Binder mutations against a Halobacteriales antibiotic biosynthesis monooxygenase

Target, antibiotic biosynthesis monooxygenase from Halobacteriales: MLVVANHLPVAPEHEADFVELFEERVAQLGGRSGLEKVEILRQREGNQFVVQAYWESRDAFEQWRDSDDFVAAHADLPSEMFTGQNRLEIYDLAAVFEPDA

Starting minibinder: QRPVAWSDEMLQLFNRTFNRIWRAFRRSGGDSEEGRERMERLMRAMQRIFRRARERGESLEEIEAEVLALLHQ

Folding the sequences together gives this model.
């Protein structure tokens, strides 16, 4: 499983819009093959968000990167939504531990 | 010949190219209809460059040259 963590500096005035847009984007993807989970993490103090996506495989992620859905997801974002460049980190999921699940 | 999967280096180059497109979008019209159409056109061109590079096994240097040509249109 591939984990893609996208660190995004969101403008304070767009924080609620950002979460709503991503919620809608995930719902619209709806059954995109290989997207298992998305988490949105907000920095407790500061303007950094992390969109952490769990992909079944690298191929599944690459198919999304190549898709019209990728373009559509970015085309409607306000130009002032972000205050700077993102930072992209890529991981293999090494282990999952679920105490008392 | 099967397509080559993305390397982490290609993913990072793709991300840097996207950030350059986003900066151009902010500088040259922003949320206007024309600005959004240009951003979409550039994003699709970027997708084509990286898809072709993956299929052909192009080097990162070759990909960078194609990106620079795209961004200087």
């Amino acid at each position: 499983m591939l984990v893609v963590a996208n660190h995004l500096p969101v403008a304070p005035e767009h924080e609620a819009d950002f979460v709503e847009l991503f919620e809608e984007r995930v719902a619209q993807l709806g059954g995109r093959s290989g997207l298992e989970k998305v988490e949105i993490l907000r920095q407790r103090e500061g303007n950094q968000f992390v969109v952490q996506a769990y992909w079944e495989s690298r191929d599944a992620f690459e198919q999304w990167r190549d898709s019209d859905d990728f373009v559509a997801a970015h085309a409607d974002l306000p130009s002032e939504m972000f205050t700077g460049q993102n930072r992209l980190e890529i991981y293999d999921l090494a282990a999952v531990f679920e105490p008392d699940a | 010949q099967r397509p080559v999967a993305w390397s982490d280096e290609m993913l990072q180059l793709f991300n840097r190219t996207f950030n350059r497109i986003w900066r151009a979008f902010r500088r040259s019209g922003g949320d206007s209809e024309e600005g959004r159409e240009r951003m979409e056109r550039l994003m699709r061109a970027m997708q084509r460059i990286f898809r072709r590079a993956r299929e052909r096994g192009e080097s990162l240097e070759e990909i960078e040259a194609e990106v620079l040509a795209l961004l200087h249109q």

Nothing here rests on measurement; every structure and effect is predicted.

1. D8E+W22F+M39I. In the starting binder, our initial reference, Asp8 forms a salt bridge with target Arg58, Trp22 lies against the target's Leu77–Phe82 loop, and Met39 meets target Ala75. The variant's predicted effect is to reduce binding. Ile39 still meets Ala75, but Glu8 loses the bridge and Phe22 keeps only Leu77 of the loop. Either loss could be responsible.

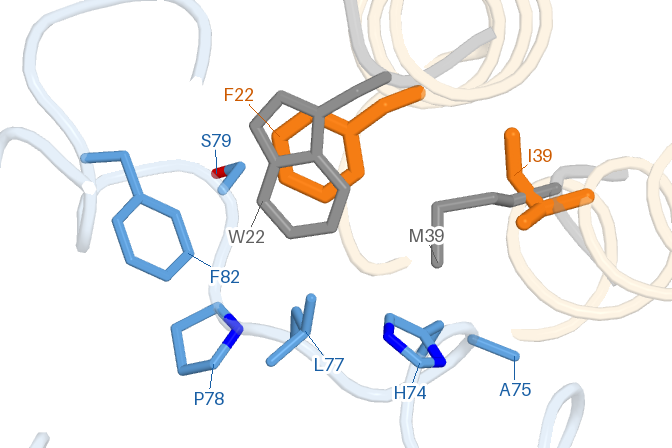
W22F+M39I near target Ala75, Leu77 and Phe82, with old side chains gray, new ones orange and target residues blue. In every panel, a dashed line is a polar contact in that particular model; the discussion ignores those that don't recur across predictions.

2. N19Q+D31Y. Binder Asn19 hydrogen-bonds to target Asn86, and binder Asp31 to both the backbone and side chain of target Ser79. With these mutations, the binder is predicted to be far weaker. Gln19 keeps its bond, but Tyr31 holds only the backbone one, and binder Arg36 lets go of target Ala75–Leu77. The bulky ring may unsettle this region, though it isn't tested alone.

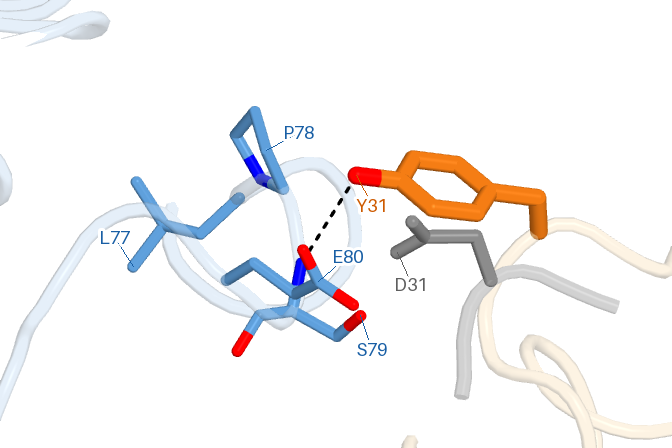
D31Y beside target Pro78 and Ser79.

3. F14Y+Q47N. Binder Phe14 rests on target Arg65 and Phe70, while binder Gln47 hydrogen-bonds to the backbone of target Arg65 and Ser67. Following these changes, the target is expected to be bound worse than by the reference. Tyr14 keeps the same partners, but Asn47, one carbon shorter, loses the bonds. Insufficient reach is a plausible cause.

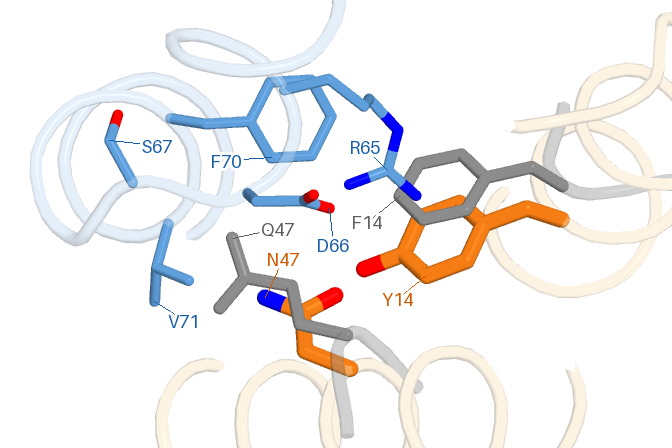
F14Y+Q47N around target Arg65, Ser67 and Phe70.

4. M39L. Met39, on the binder's second helix, leans on target Ala75. From what the model says, leucine likely enhances binding, and this variant becomes the reference. Leu39 only grazes target His74 and Ala75, while binder Met43 trades target Phe70 for Ala75. These contacts don't clearly explain the gain.

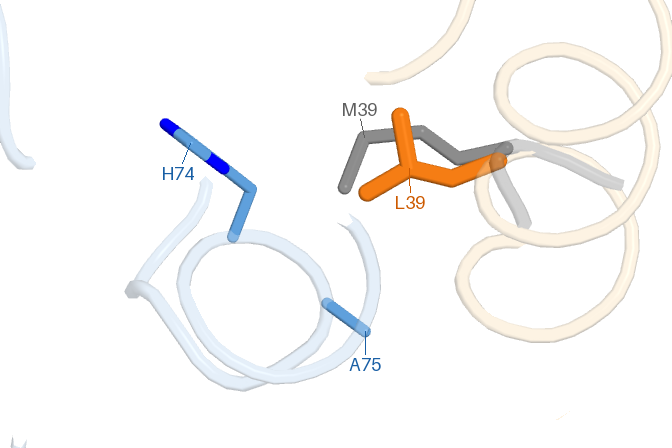
M39L next to target His74 and Ala75.

5. L11R+R51Q. Binder Leu11 sits against target Phe61 and Ile90, and binder Arg51 brushes target Asp66. What this pair does to predicted binding is reduce it sharply. The model can no longer place the binder reliably. A long, charged side chain on a hydrophobic patch is the likelier culprit, although R51Q may contribute.

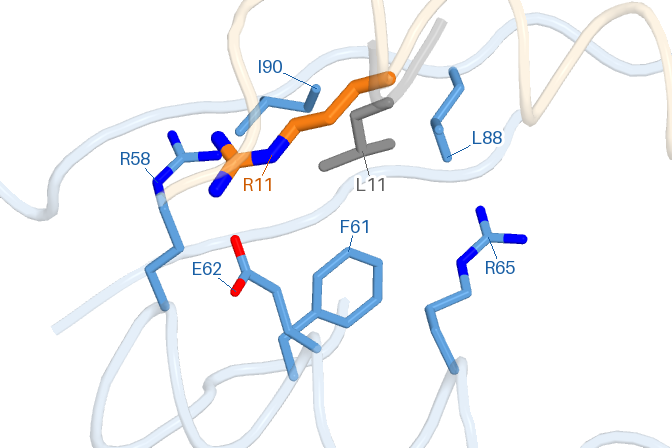
L11R laid onto the earlier design's pose, near target Phe61, Leu88 and Ile90.

6. D31K. Asp31, in the loop between the binder's first two helices, hydrogen-bonds to target Ser79. Once lysine is introduced, the modelled binding is weaker. Lys31 merely skims target Glu80, and the Ser79 bonds vanish. Lysine's side chain cannot accept hydrogen bonds as a carboxylate does, and a nearby opposite charge apparently doesn't compensate.

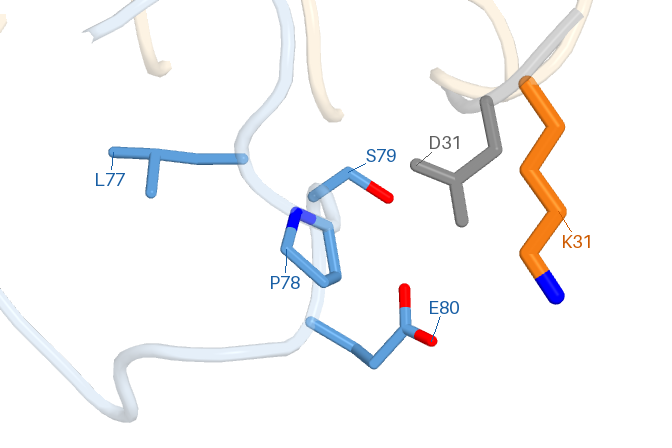
D31K by target Ser79 and Glu80.

7. L42R. Leu42, on the binder's second helix, has no lasting contact with the target. After the mutation, the target should be bound about as well as before, according to the prediction, so the reference stays. Arg42 also stays clear of the target, which probably explains the tolerance.

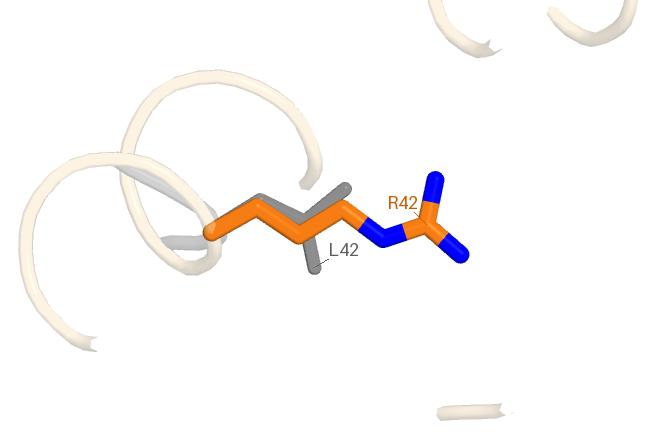
L42R, with no target residue close enough to draw.

8. W22L. Trp22, on the binder's first helix, covers target Leu77, Pro78 and Ser79. The model suggests that leucine diminishes binding. Leu22 makes no consistent target contact, and the salt bridge from binder Arg26 to target Glu80 disappears. Hydrophobicity alone seems insufficient without the indole ring's breadth.

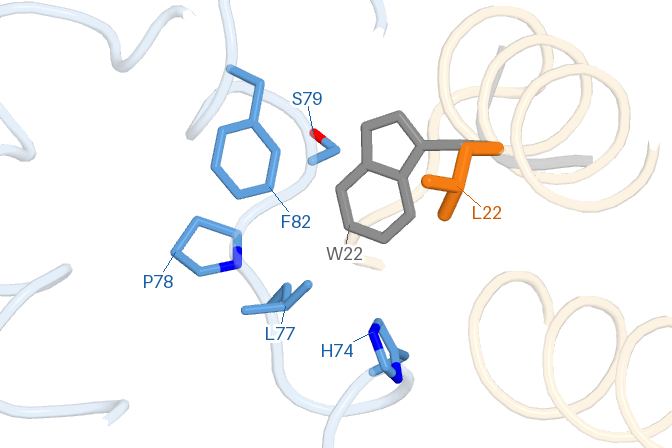
W22L facing target Leu77, Pro78 and Ser79.

9. R23H+M43W+R44M. Binder Arg23 lightly touches target Gln85, binder Met43 nestles against target Val71, His74 and Ala75, and binder Arg44 pairs with target Asp68. The computed effect is a large reduction in binding. No trustworthy arrangement of the complex emerges. Tryptophan may crowd the target helix, and methionine cannot form the salt bridge, but their effects can't be separated.

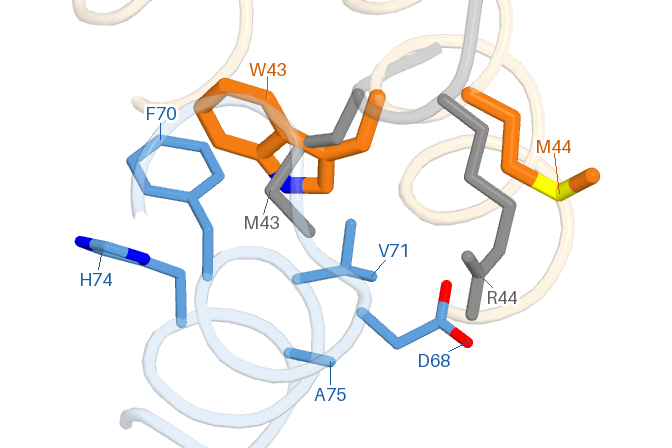
M43W+R44M laid onto the earlier design's pose, along target Asp68, Val71 and His74.

10. N15I. Binder Asn15 hydrogen-bonds to target Asn86 and lies against target Leu88. With isoleucine there, the binder becomes much weaker in the prediction. Its position on the target turns uncertain. This single mutation suggests that the small amide's fit and hydrogen bonding matter more than extra hydrophobic surface beside Leu88.

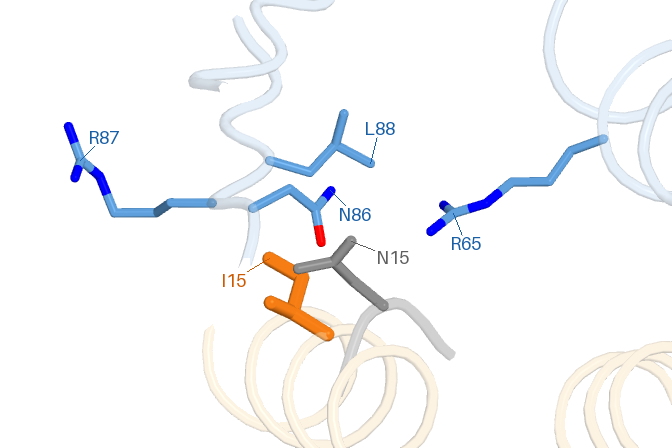
N15I near target Asn86 and Leu88.

11. W22M. The binder's Trp22 again starts out spread across target Leu77–Ser79. Following this mutation, the target is predicted to be held less well than by the reference. Met22 finds no stable partner, and binder Arg26 and Arg36 lose their links to target Glu80 and Leu77, respectively. A flexible chain apparently cannot replace the broad ring either.

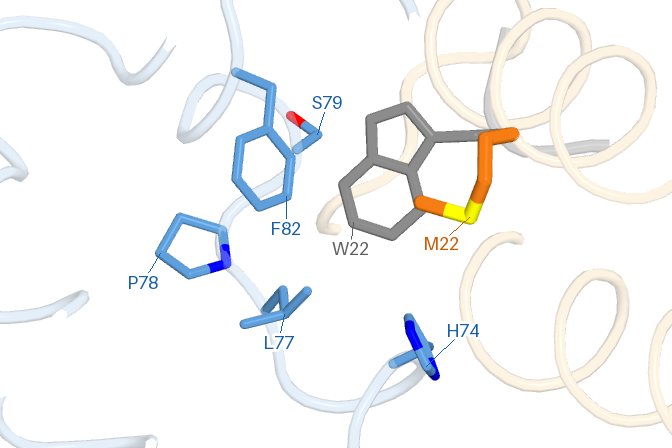
W22M opposite target Leu77, Pro78 and Ser79.

12. N15H+R36S. Binder Asn15 bonds to target Asn86, and binder Arg36 to the backbone of target Ala75 and Leu77. Going by the model, this pair likely diminishes binding greatly. No dependable binding geometry is found. Histidine is polar but bulkier than asparagine, and serine lacks arginine's reach, so both sites may suffer.

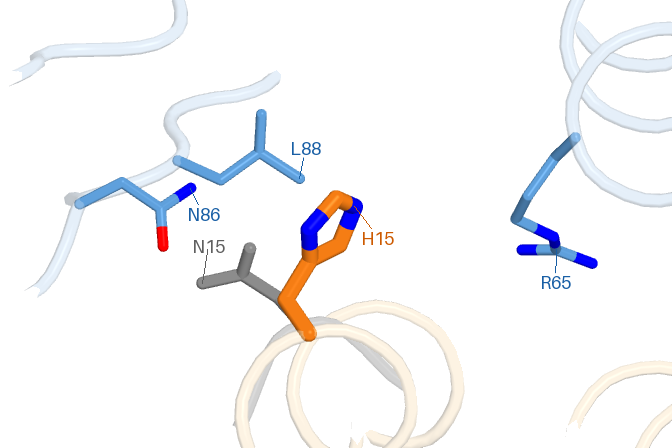
N15H beside target Arg65, Asn86 and Leu88.

13. R23W. Binder Arg23 makes only glancing contact with target Gln85. What tryptophan does, in the prediction, is reduce binding. Trp23 gains contact with target Phe82, Thr83 and Gly84, but binder Phe25, Arg26 and Arg36 lose interactions with target Ser79, Glu80 and Ala75, respectively. The new packing seems to cost more than it returns.

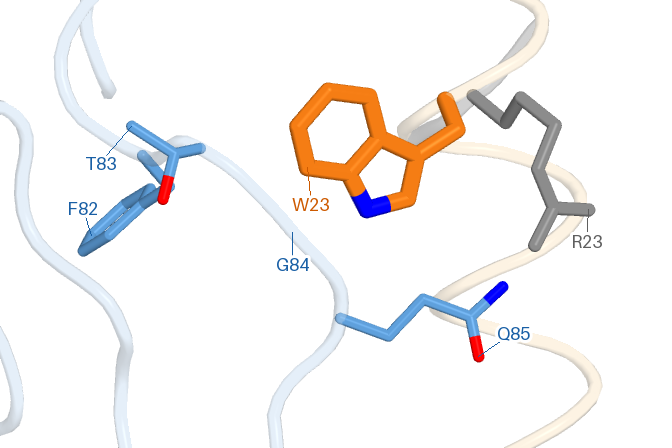
R23W along target Phe82 through Gln85.

14. W22Q+R36Y+M43W. Binder Trp22 covers target Leu77–Ser79, binder Arg36 bonds to the nearby target backbone, and binder Met43 contacts target Val71, His74 and Ala75. Once all three change, predicted binding is far weaker. The model cannot settle on a convincing complex. Replacing Trp22 alone has already hurt, but the other mutations may add to the damage.

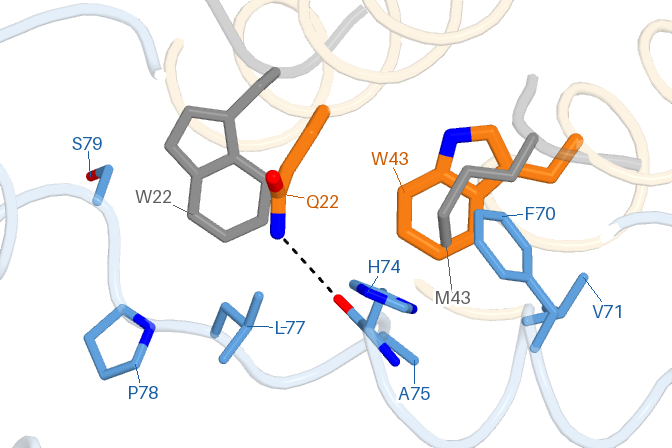
W22Q+M43W near target Val71, His74 and Leu77.

15. S7E+F18L. On the binder's first helix, Ser7 just reaches target Arg58, and Phe18 rests against target Phe70 and His74. After these mutations, the target is expected to be bound better, making this the new reference. Glu7 forms a salt bridge with Arg58, Leu18 keeps both partners, and binder Met43 regains target Phe70. The charge pairing and the smaller side chain could each help.

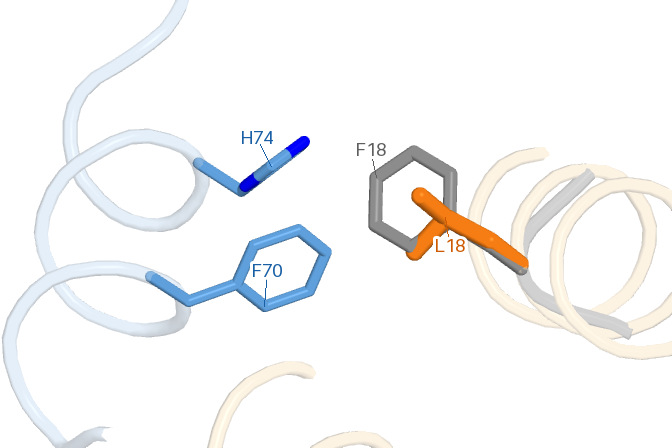
F18L against target Phe70 and His74.

16. Q47L. Binder Gln47 hydrogen-bonds to the backbone of target Arg65 and Ser67. From what the model says, leucine likely weakens binding. Leu47 contacts target Asp66 and Phe70 but has no polar group to keep those bonds. Together with the asparagine in variant 3, this suggests the position needs both length and polarity.

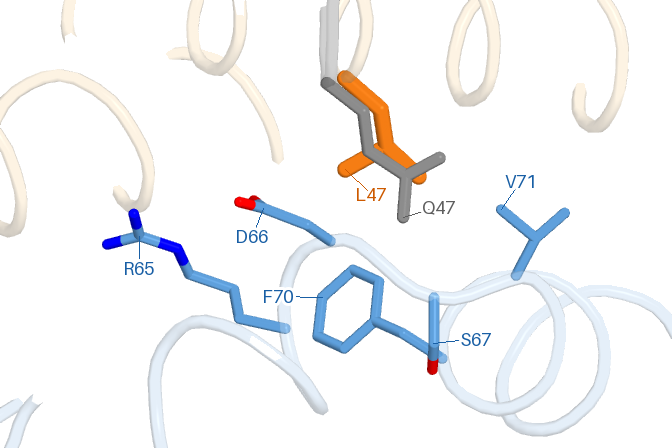
Q47L among target Arg65, Asp66, Ser67 and Phe70.

17. L18I+D31E+R36T. Binder Leu18 contacts target Phe70 and His74, binder Asp31 bonds to target Ser79, and binder Arg36 bonds to the backbone of target Ala75 and Leu77. The combination's predicted effect is to cut binding steeply. Glu31 preserves the Ser79 bonds, whereas Ile18 hardly reaches His74 and Thr36 loses the backbone bonds. That points toward the latter two, both beta-branched and less suited to helices, without isolating either.

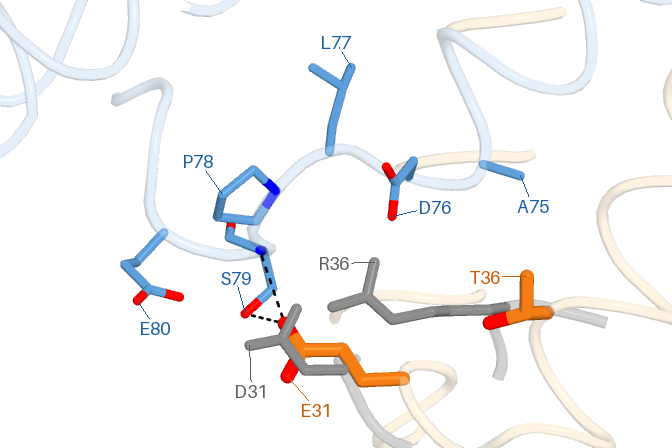
D31E+R36T near target Ala75, Leu77 and Ser79.

18. L11A+I63T+E66R. Binder Leu11 touches target Phe61, Arg65, Leu88 and Ile90, while Ile63 and Glu66, on the binder's third helix, have no persistent target contact. With these mutations, the binder is predicted to be tighter, and the variant becomes the reference. Ala11 retains only faint contacts, and Thr63 and Arg66 remain off the interface. The contacts don't explain the improvement, and no single mutation can take the credit.

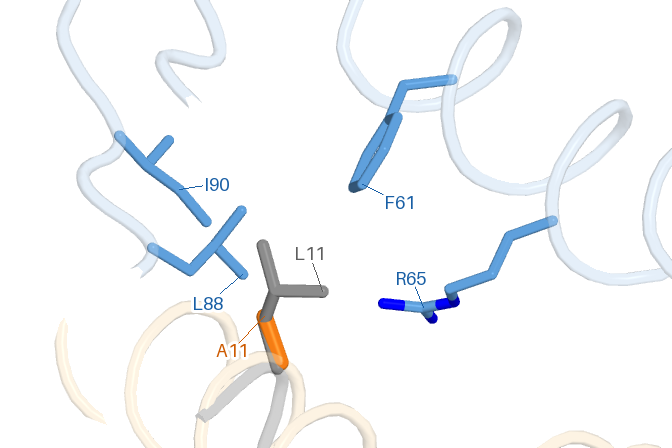
L11A near target Phe61, Arg65, Leu88 and Ile90.

The best design overall carries S7E+L11A+F18L+M39L+I63T+E66R. Its modelled interface is confident, and it is predicted to bind far better than the starting binder.

Final sequence: QRPVAWEDEMAQLFNRTLNRIWRAFRRSGGDSEEGRERLERLMRAMQRIFRRARERGESLEETEARVLALLHQ

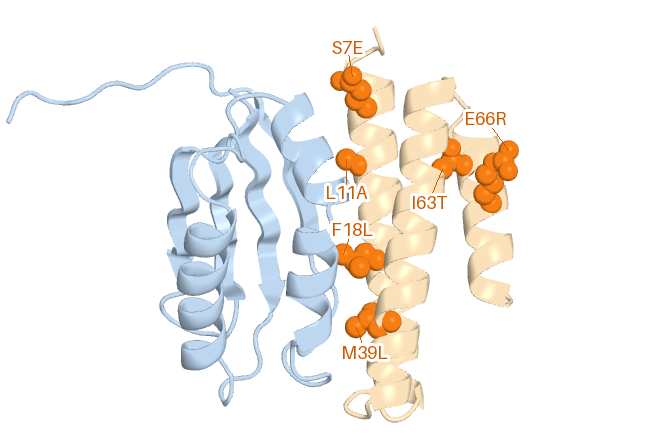
The whole final complex, with the target pale blue, the binder pale orange and side chains that differ from the start as orange spheres.

For this target, the predictions favor keeping well-placed hydrogen bonds around a modest hydrophobic center. Single mutations give the clearest support for four binder residues: Asn15, a small amide at target Asn86; Trp22, a broad ring over target Leu77–Phe82; Asp31, an acceptor for target Ser79; and Gln47, a long amide reaching the backbone of target Arg65 and Ser67. Binder Arg36 also looks worth keeping for its backbone bonds to target Ala75 and Leu77, although it is only ever changed in combination.

In the modelled center, binder Phe14, Leu18 and Met43 gather around target Phe70, and leucine is preferred over methionine at binder position 39. Complementary charges surround them, with binder Glu7 and Asp8 at target Arg58, binder Arg26 at target Glu80, and binder Arg54 at target Glu62 and Asp66.

The predictions argue against shrinking binder Trp22, swapping those hydrogen-bonding residues for hydrophobic ones, and putting lysine at binder position 31 or tryptophan at 23. Arginine at binder position 11 and tryptophan at 43 are also suspect, though neither is tested alone. Extra contact is not worth pursuing when it disturbs the existing grip on the target's loop.